# Nanobody substitutions against a Pseudonocardia stress-response A/B barrel protein

Target, a stress-response A/B barrel domain-containing protein from Pseudonocardia (possibly a single domain): MLSHTVLFRLRRPFDDEQRAEFVAALRTFAAEAPLTAGPMTVTVNLGVRDPANARFADAALSATFTDAETFTSYLKHPRHQVLATEVLEPACASWLSLQAEVS

Starting nanobody: QVQLQESGGGLVQAGGSLRLSCAASGTGLFIIGAGWYRQAPGKERELVASIRLFGGAEYADSVKGRFTISRDNAKNTVYLQMNSLKPEDTAVYYCAVKTLFRTTVSDGFDYWGQGTQVTVSS

The site was largely helical, spanning target F14–E32 and R79–A91, with hydrophobic residues among the acidic E21, E32 and E86. The nanobody met it through all three CDRs and framework R71 and N73. Numbering is sequential along each chain, not by an antibody scheme. All structures and binding effects were model predictions; nothing was assayed.

## 1. F30->V/F54->I

In the starting design, CDR1 F30 lay against target A24, A25 and T28, while CDR2 F54 sat among target F14, Q18, E21, F22, V87, P90 and A91. The pair caused a large predicted loss. No reliable pose emerged, perhaps because smaller, branched side chains could not fill the space of the two rings.

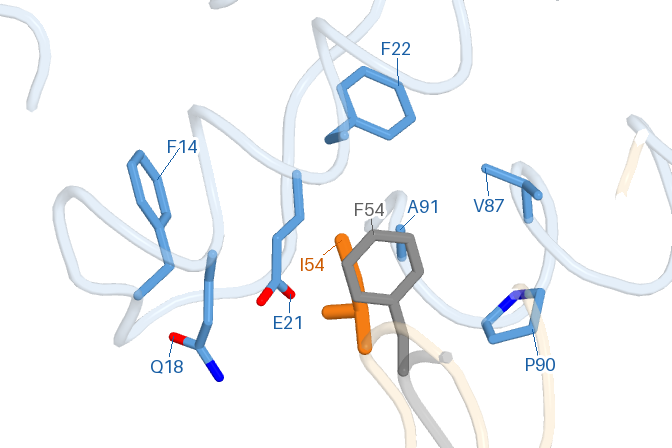
F54->I near target F14, F22 and V87, with the old side chain gray, the new one orange and target residues blue. These views use one predicted model apiece and draw its polar contacts as dashes; the discussion ignores those that don't recur across predictions.

## 2. F54->Y/R102->F

F54 occupied its mostly hydrophobic pocket, and CDR3 R102 touched target V82. Predicted affinity was much lower. Y54 hydrogen-bonded to the target F22 backbone but left Q18 and E21. F102 found no stable partner, and binder N73 lost its bond to target E21. The added hydroxyl may have displaced the ring.

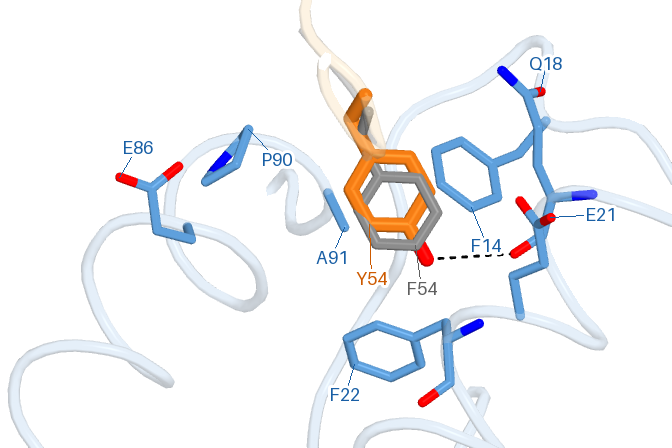
F54->Y near target F14, F22, P90 and A91.

## 3. F54->Y/L100->K

This design altered the F54 ring together with CDR3 L100, which contacted target A25, T28, F29 and L83. The modelled interface deteriorated sharply, leaving no dependable pose. Burying lysine's charge in a largely nonpolar patch was probably costly, though the tyrosine may have contributed.

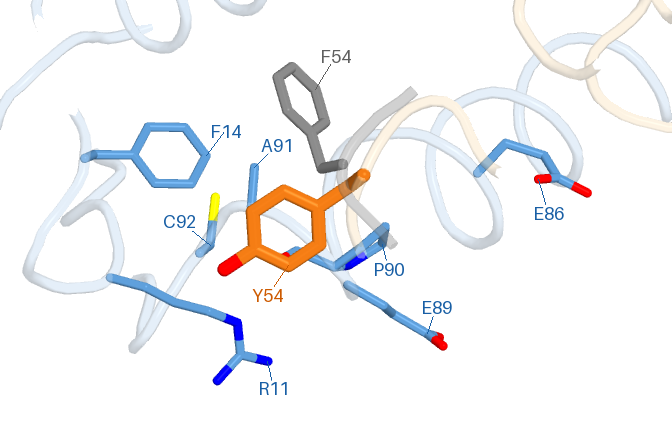
F54->Y, with the variant overlaid on the earlier design's pose, near target F14, P90 and A91.

## 4. G55->W/F101->W

CDR2 G55 had no consistent contact, and CDR3 F101 rested on target T28 and E32. The result was a predicted loss. W55 reached target P90 and W101 kept the old partners, but the salt bridge from binder K98 to target E86 disappeared. The bulky rings may have shifted the loops.

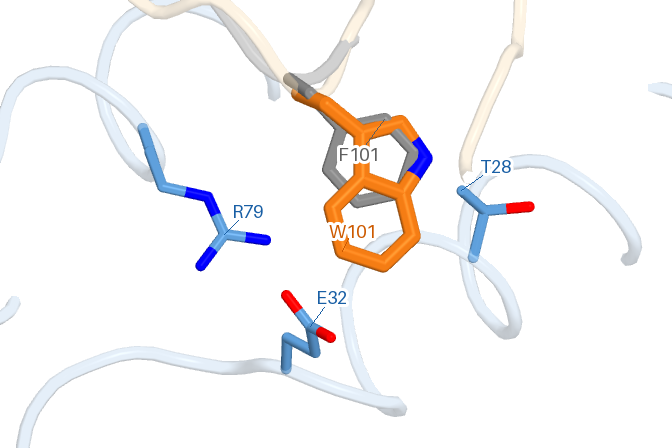
F101->W beside target T28, E32 and R79.

## 5. F30->V/T103->S

F30 covered target A24, A25 and T28, whereas CDR3 T103 only grazed target P78. Predicted affinity fell. V30 no longer reached A24, S103 made no lasting contact, and binder R102 left target V82. Valine probably covered too little of the helix.

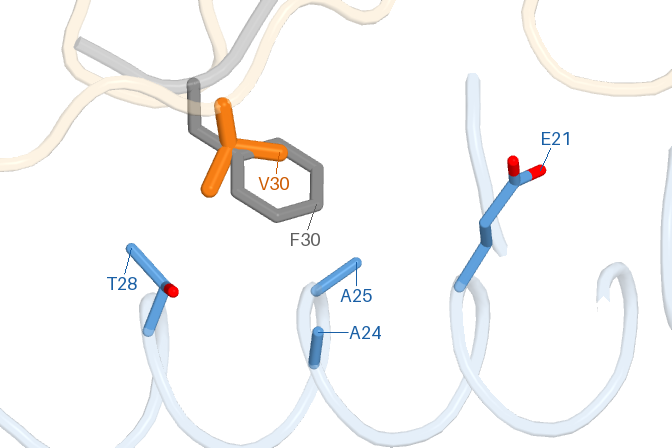
F30->V beside target A24, A25 and T28.

## 6. R52->Y/F54->P/R102->H

CDR2 R52 formed a salt bridge with target E86, F54 filled its pocket, and R102 met target V82. A large predicted loss followed, and the complex could not be placed reliably. Proline removes the ring and constrains the backbone, making it a plausible but unisolated cause.

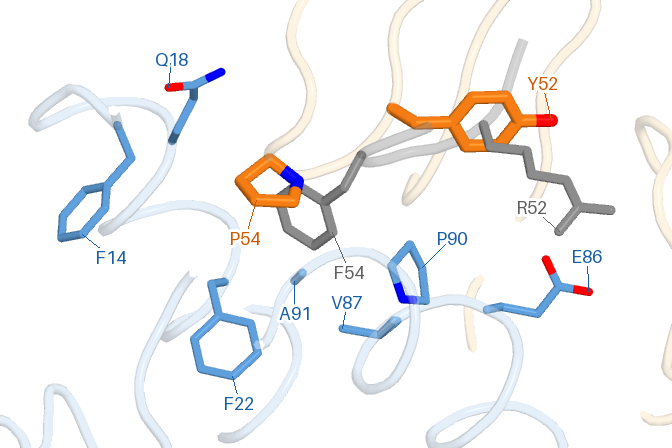
F54->P and R52->Y near target F14, F22, E86 and V87.

## 7. F30->L/K98->R

F30 lay on target A24, A25 and T28, and CDR3 K98 paired with target E86. The modelled interface deteriorated. R98 preserved the salt bridge and added packing, while L30 lost A24 and binder F54 lost target Q18. The missing ring at position 30 seemed the likelier liability.

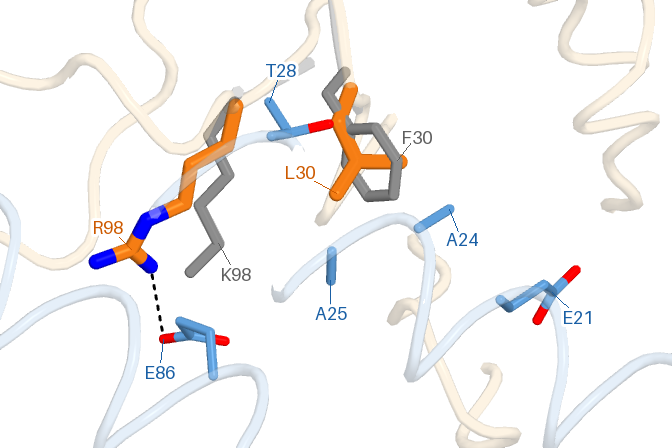
F30->L and K98->R with target A24, A25, T28 and E86.

## 8. G56->S/E58->D

Neither of these CDR2 residues had a persistent target contact. Predicted affinity was essentially unchanged, and the starting sequence remained the working design. S56 and D58 also stayed off the target, which probably explained their tolerance, although binder L53 and F54 gained contacts with target V87 and Q18, respectively.

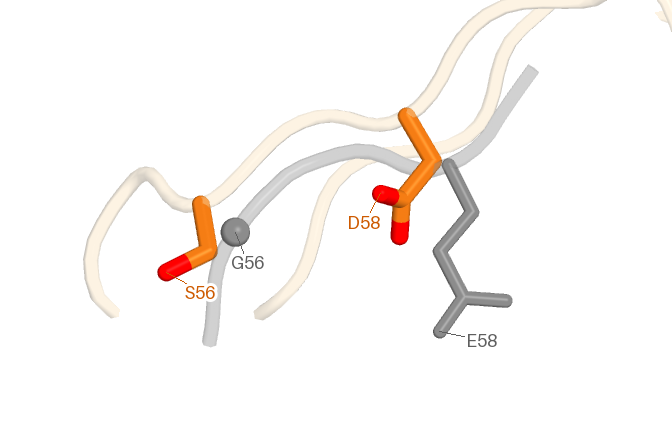
G56->S and E58->D, with no target residue close enough to draw.

## 9. F30->A/R52->Y/L53->F

F30 packed against the target helix at A24–T28, R52 paired with target E86, and CDR2 L53 brushed target E21 and V87. Predicted affinity dropped steeply, with no credible pose. Lost packing, lost charge and added CDR2 bulk could each have contributed.

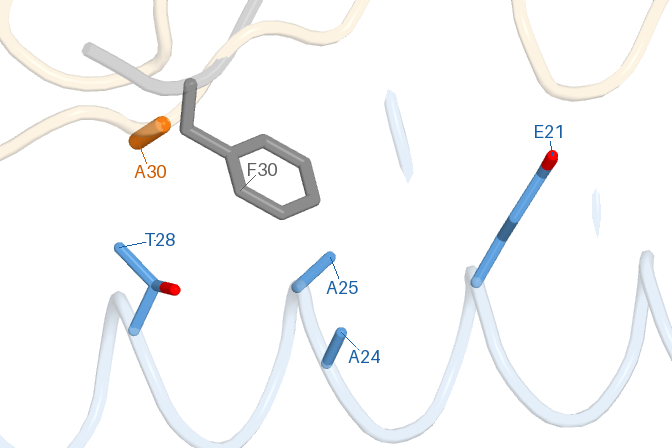
F30->A beside target E21, A24, A25 and T28.

## 10. R52->H/F101->N

R52 supplied a salt bridge to target E86, and F101 leaned on target T28 and E32. Together the substitutions gave a predicted gain, and both entered the working design. H52 packed against E86 and hydrogen-bonded to its side chain and backbone, while N101 only skimmed target R79. The new bonds may have compensated for the salt bridge, or a small polar residue may have suited the surface near E32.

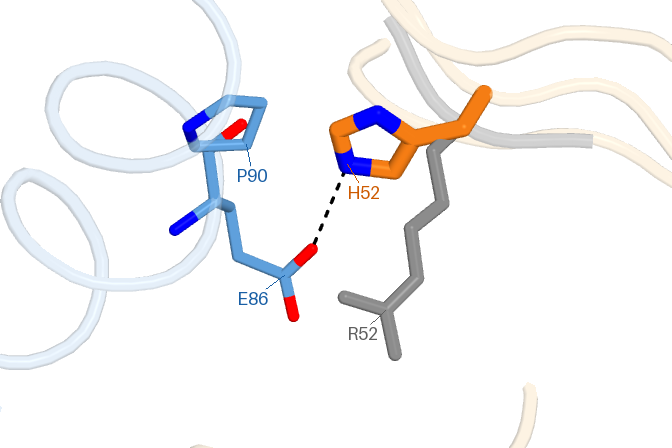
R52->H beside target E86 and P90.

## 11. F30->L/F54->Y

In the working design, F30 contacted target A24, A25 and T28, and F54 contacted target F14, E21, F22, V87 and A91. The predicted loss was large. L30 again missed A24. Y54 gained hydrogen bonds to target Q18, E21 and the V87 backbone, but binder H52 lost all contact with target E86. Accommodating the hydroxyl may have pulled CDR2 out of position.

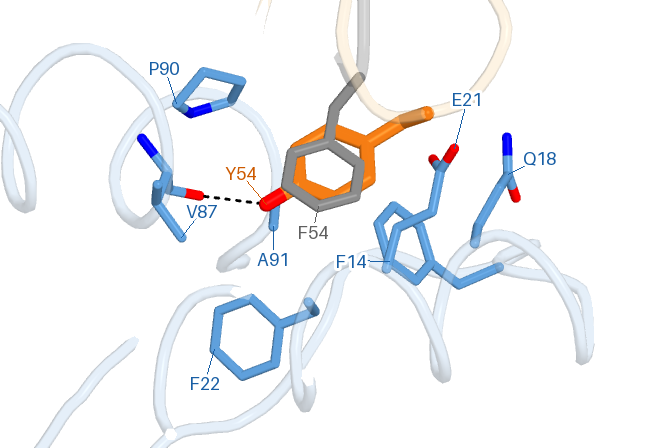
F54->Y among target F14, Q18, E21, F22 and V87.

## 12. L53->F/L100->I

L53 touched target E21, and L100 sat against target A25, T28, F29 and L83. The modelled interface deteriorated markedly. F53 had no stable contact, I100 exchanged F29 and L83 for target V87, and binder F54 slipped from target F14. Isoleucine branches nearer the backbone than leucine and may have reached less deeply.

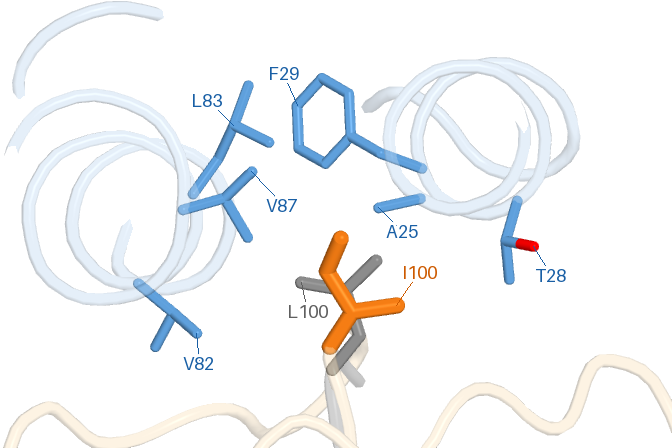
L100->I among target A25, T28, F29, L83 and V87.

## 13. N101->L/T104->Y

These CDR3 residues made only marginal contacts, N101 with target R79 and T104 with target V82. Predicted affinity was lower. L101 regained the target T28 and E32 contacts of the original phenylalanine, and Y104 merely grazed target P78 and V82. As with W101, hydrophobic packing here brought no evident benefit, possibly because it shielded the charged E32.

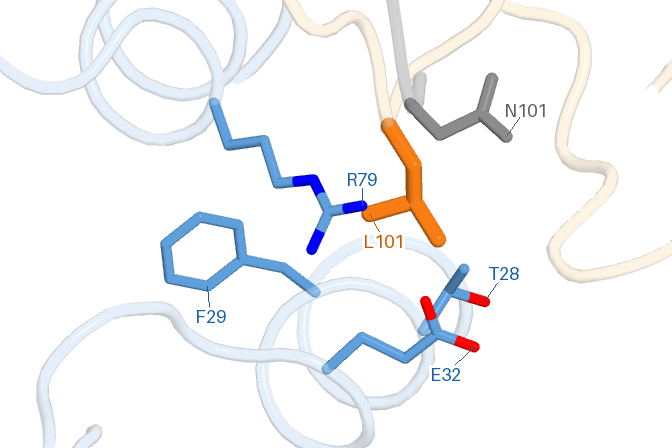
N101->L near target T28, E32 and R79.

## 14. F30->H/T104->D

F30 covered target A24, A25 and T28, while T104 lay just within reach of target V82. This pair produced a large predicted loss. H30 kept all three contacts and hydrogen-bonded to T28, but binder R71 lost its salt bridge to target E21. D104 remained peripheral. A polar ring over alanines, or an extra negative charge near an acidic site, may have been responsible.

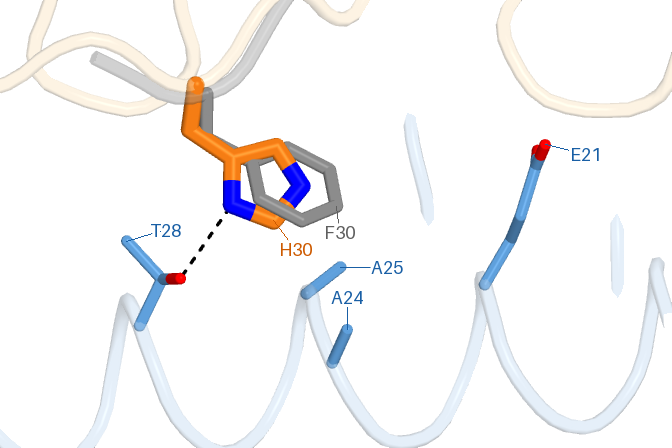
F30->H beside target E21, A24, A25 and T28.

## 15. G55->R/T99->L

Neither G55 nor CDR3 T99 engaged the target consistently. The modelled interface improved, and both substitutions joined the working design. R55 formed a salt bridge with target E86, hydrogen-bonded to the T85 backbone and packed on P90. Binder N101 gained a bond to the target T28 backbone, while L99 stayed out of contact. Arginine's charge and reach probably offered what tryptophan had lacked, although L99 could have helped shape CDR3.

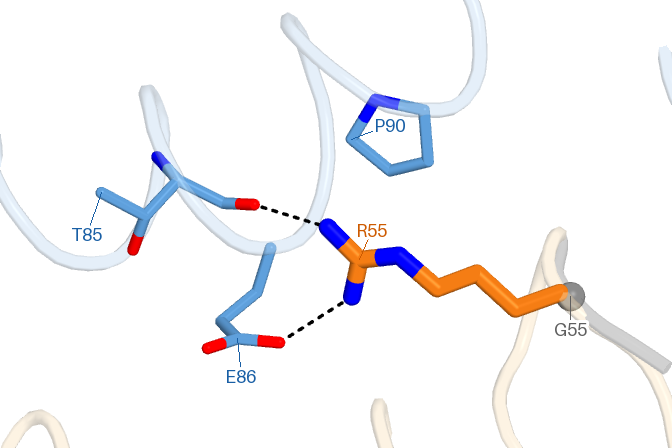
G55->R with target T85, E86 and P90.

## 16. H52->K/L53->V/K98->R

H52 hydrogen-bonded to target E86 and touched P90, L53 contacted target E21, and K98 formed a salt bridge with E86. Predicted affinity was higher, and all three substitutions were retained. R98 maintained the bridge and packing, whereas K52 and V53 made only glancing contacts. Binder F30 additionally reached target E21, and binder T103 packed on target V82. These contacts did not clearly explain the gain, but they were consistent with L30, rather than R98, having hurt design 7.

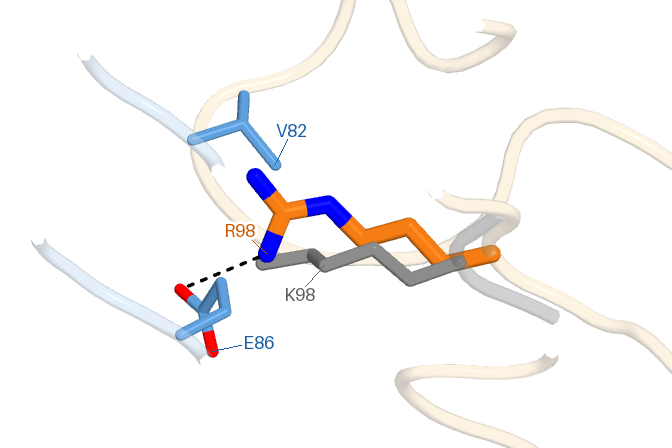
K98->R near target V82 and E86.

## Final design and target preferences

Design 16 was the best overall, with a confidently modelled interface and much higher predicted affinity than the start: QVQLQESGGGLVQAGGSLRLSCAASGTGLFIIGAGWYRQAPGKERELVASIKVFRGAEYADSVKGRFTISRDNAKNTVYLQMNSLKPEDTAVYYCAVRLLNRTTVSDGFDYWGQGTQVTVSS

Its net substitutions were R52->K/L53->V/G55->R/K98->R/T99->L/F101->N.

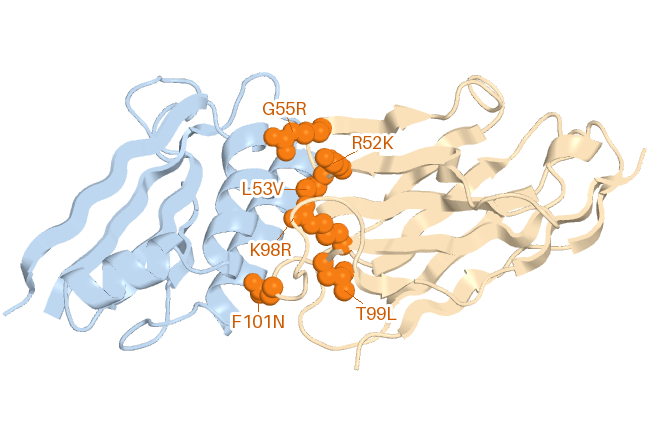
The final complex, with the target pale blue, the binder pale orange and side chains that differ from the start as orange spheres.

The predictions favored three hydrophobic anchors on the binder: F54 in the pocket around target F14, F22, V87, P90 and A91; F30 across target A24, A25 and T28; and L100 against target A25, T28 and L83. Every design replacing one of them showed a predicted loss, even with tyrosine, leucine or isoleucine, although none tested a substitution alone.

Around these anchors, the predictions favored positive charge facing the target's glutamates. Binder R55 and R98 paired with target E86, R71 with E21, and R102 with E32, while binder N73 also hydrogen-bonded to E21. Position 101 appeared best served by a small polar side chain near target T28 and R79. Histidine and lysine were accepted at position 52, and positions 56 and 58 tolerated modest changes. The choices to avoid were smaller or more polar anchors and, more tentatively, bulky aromatics at binder positions 52, 53 and 55, which appeared only in designs with predicted losses.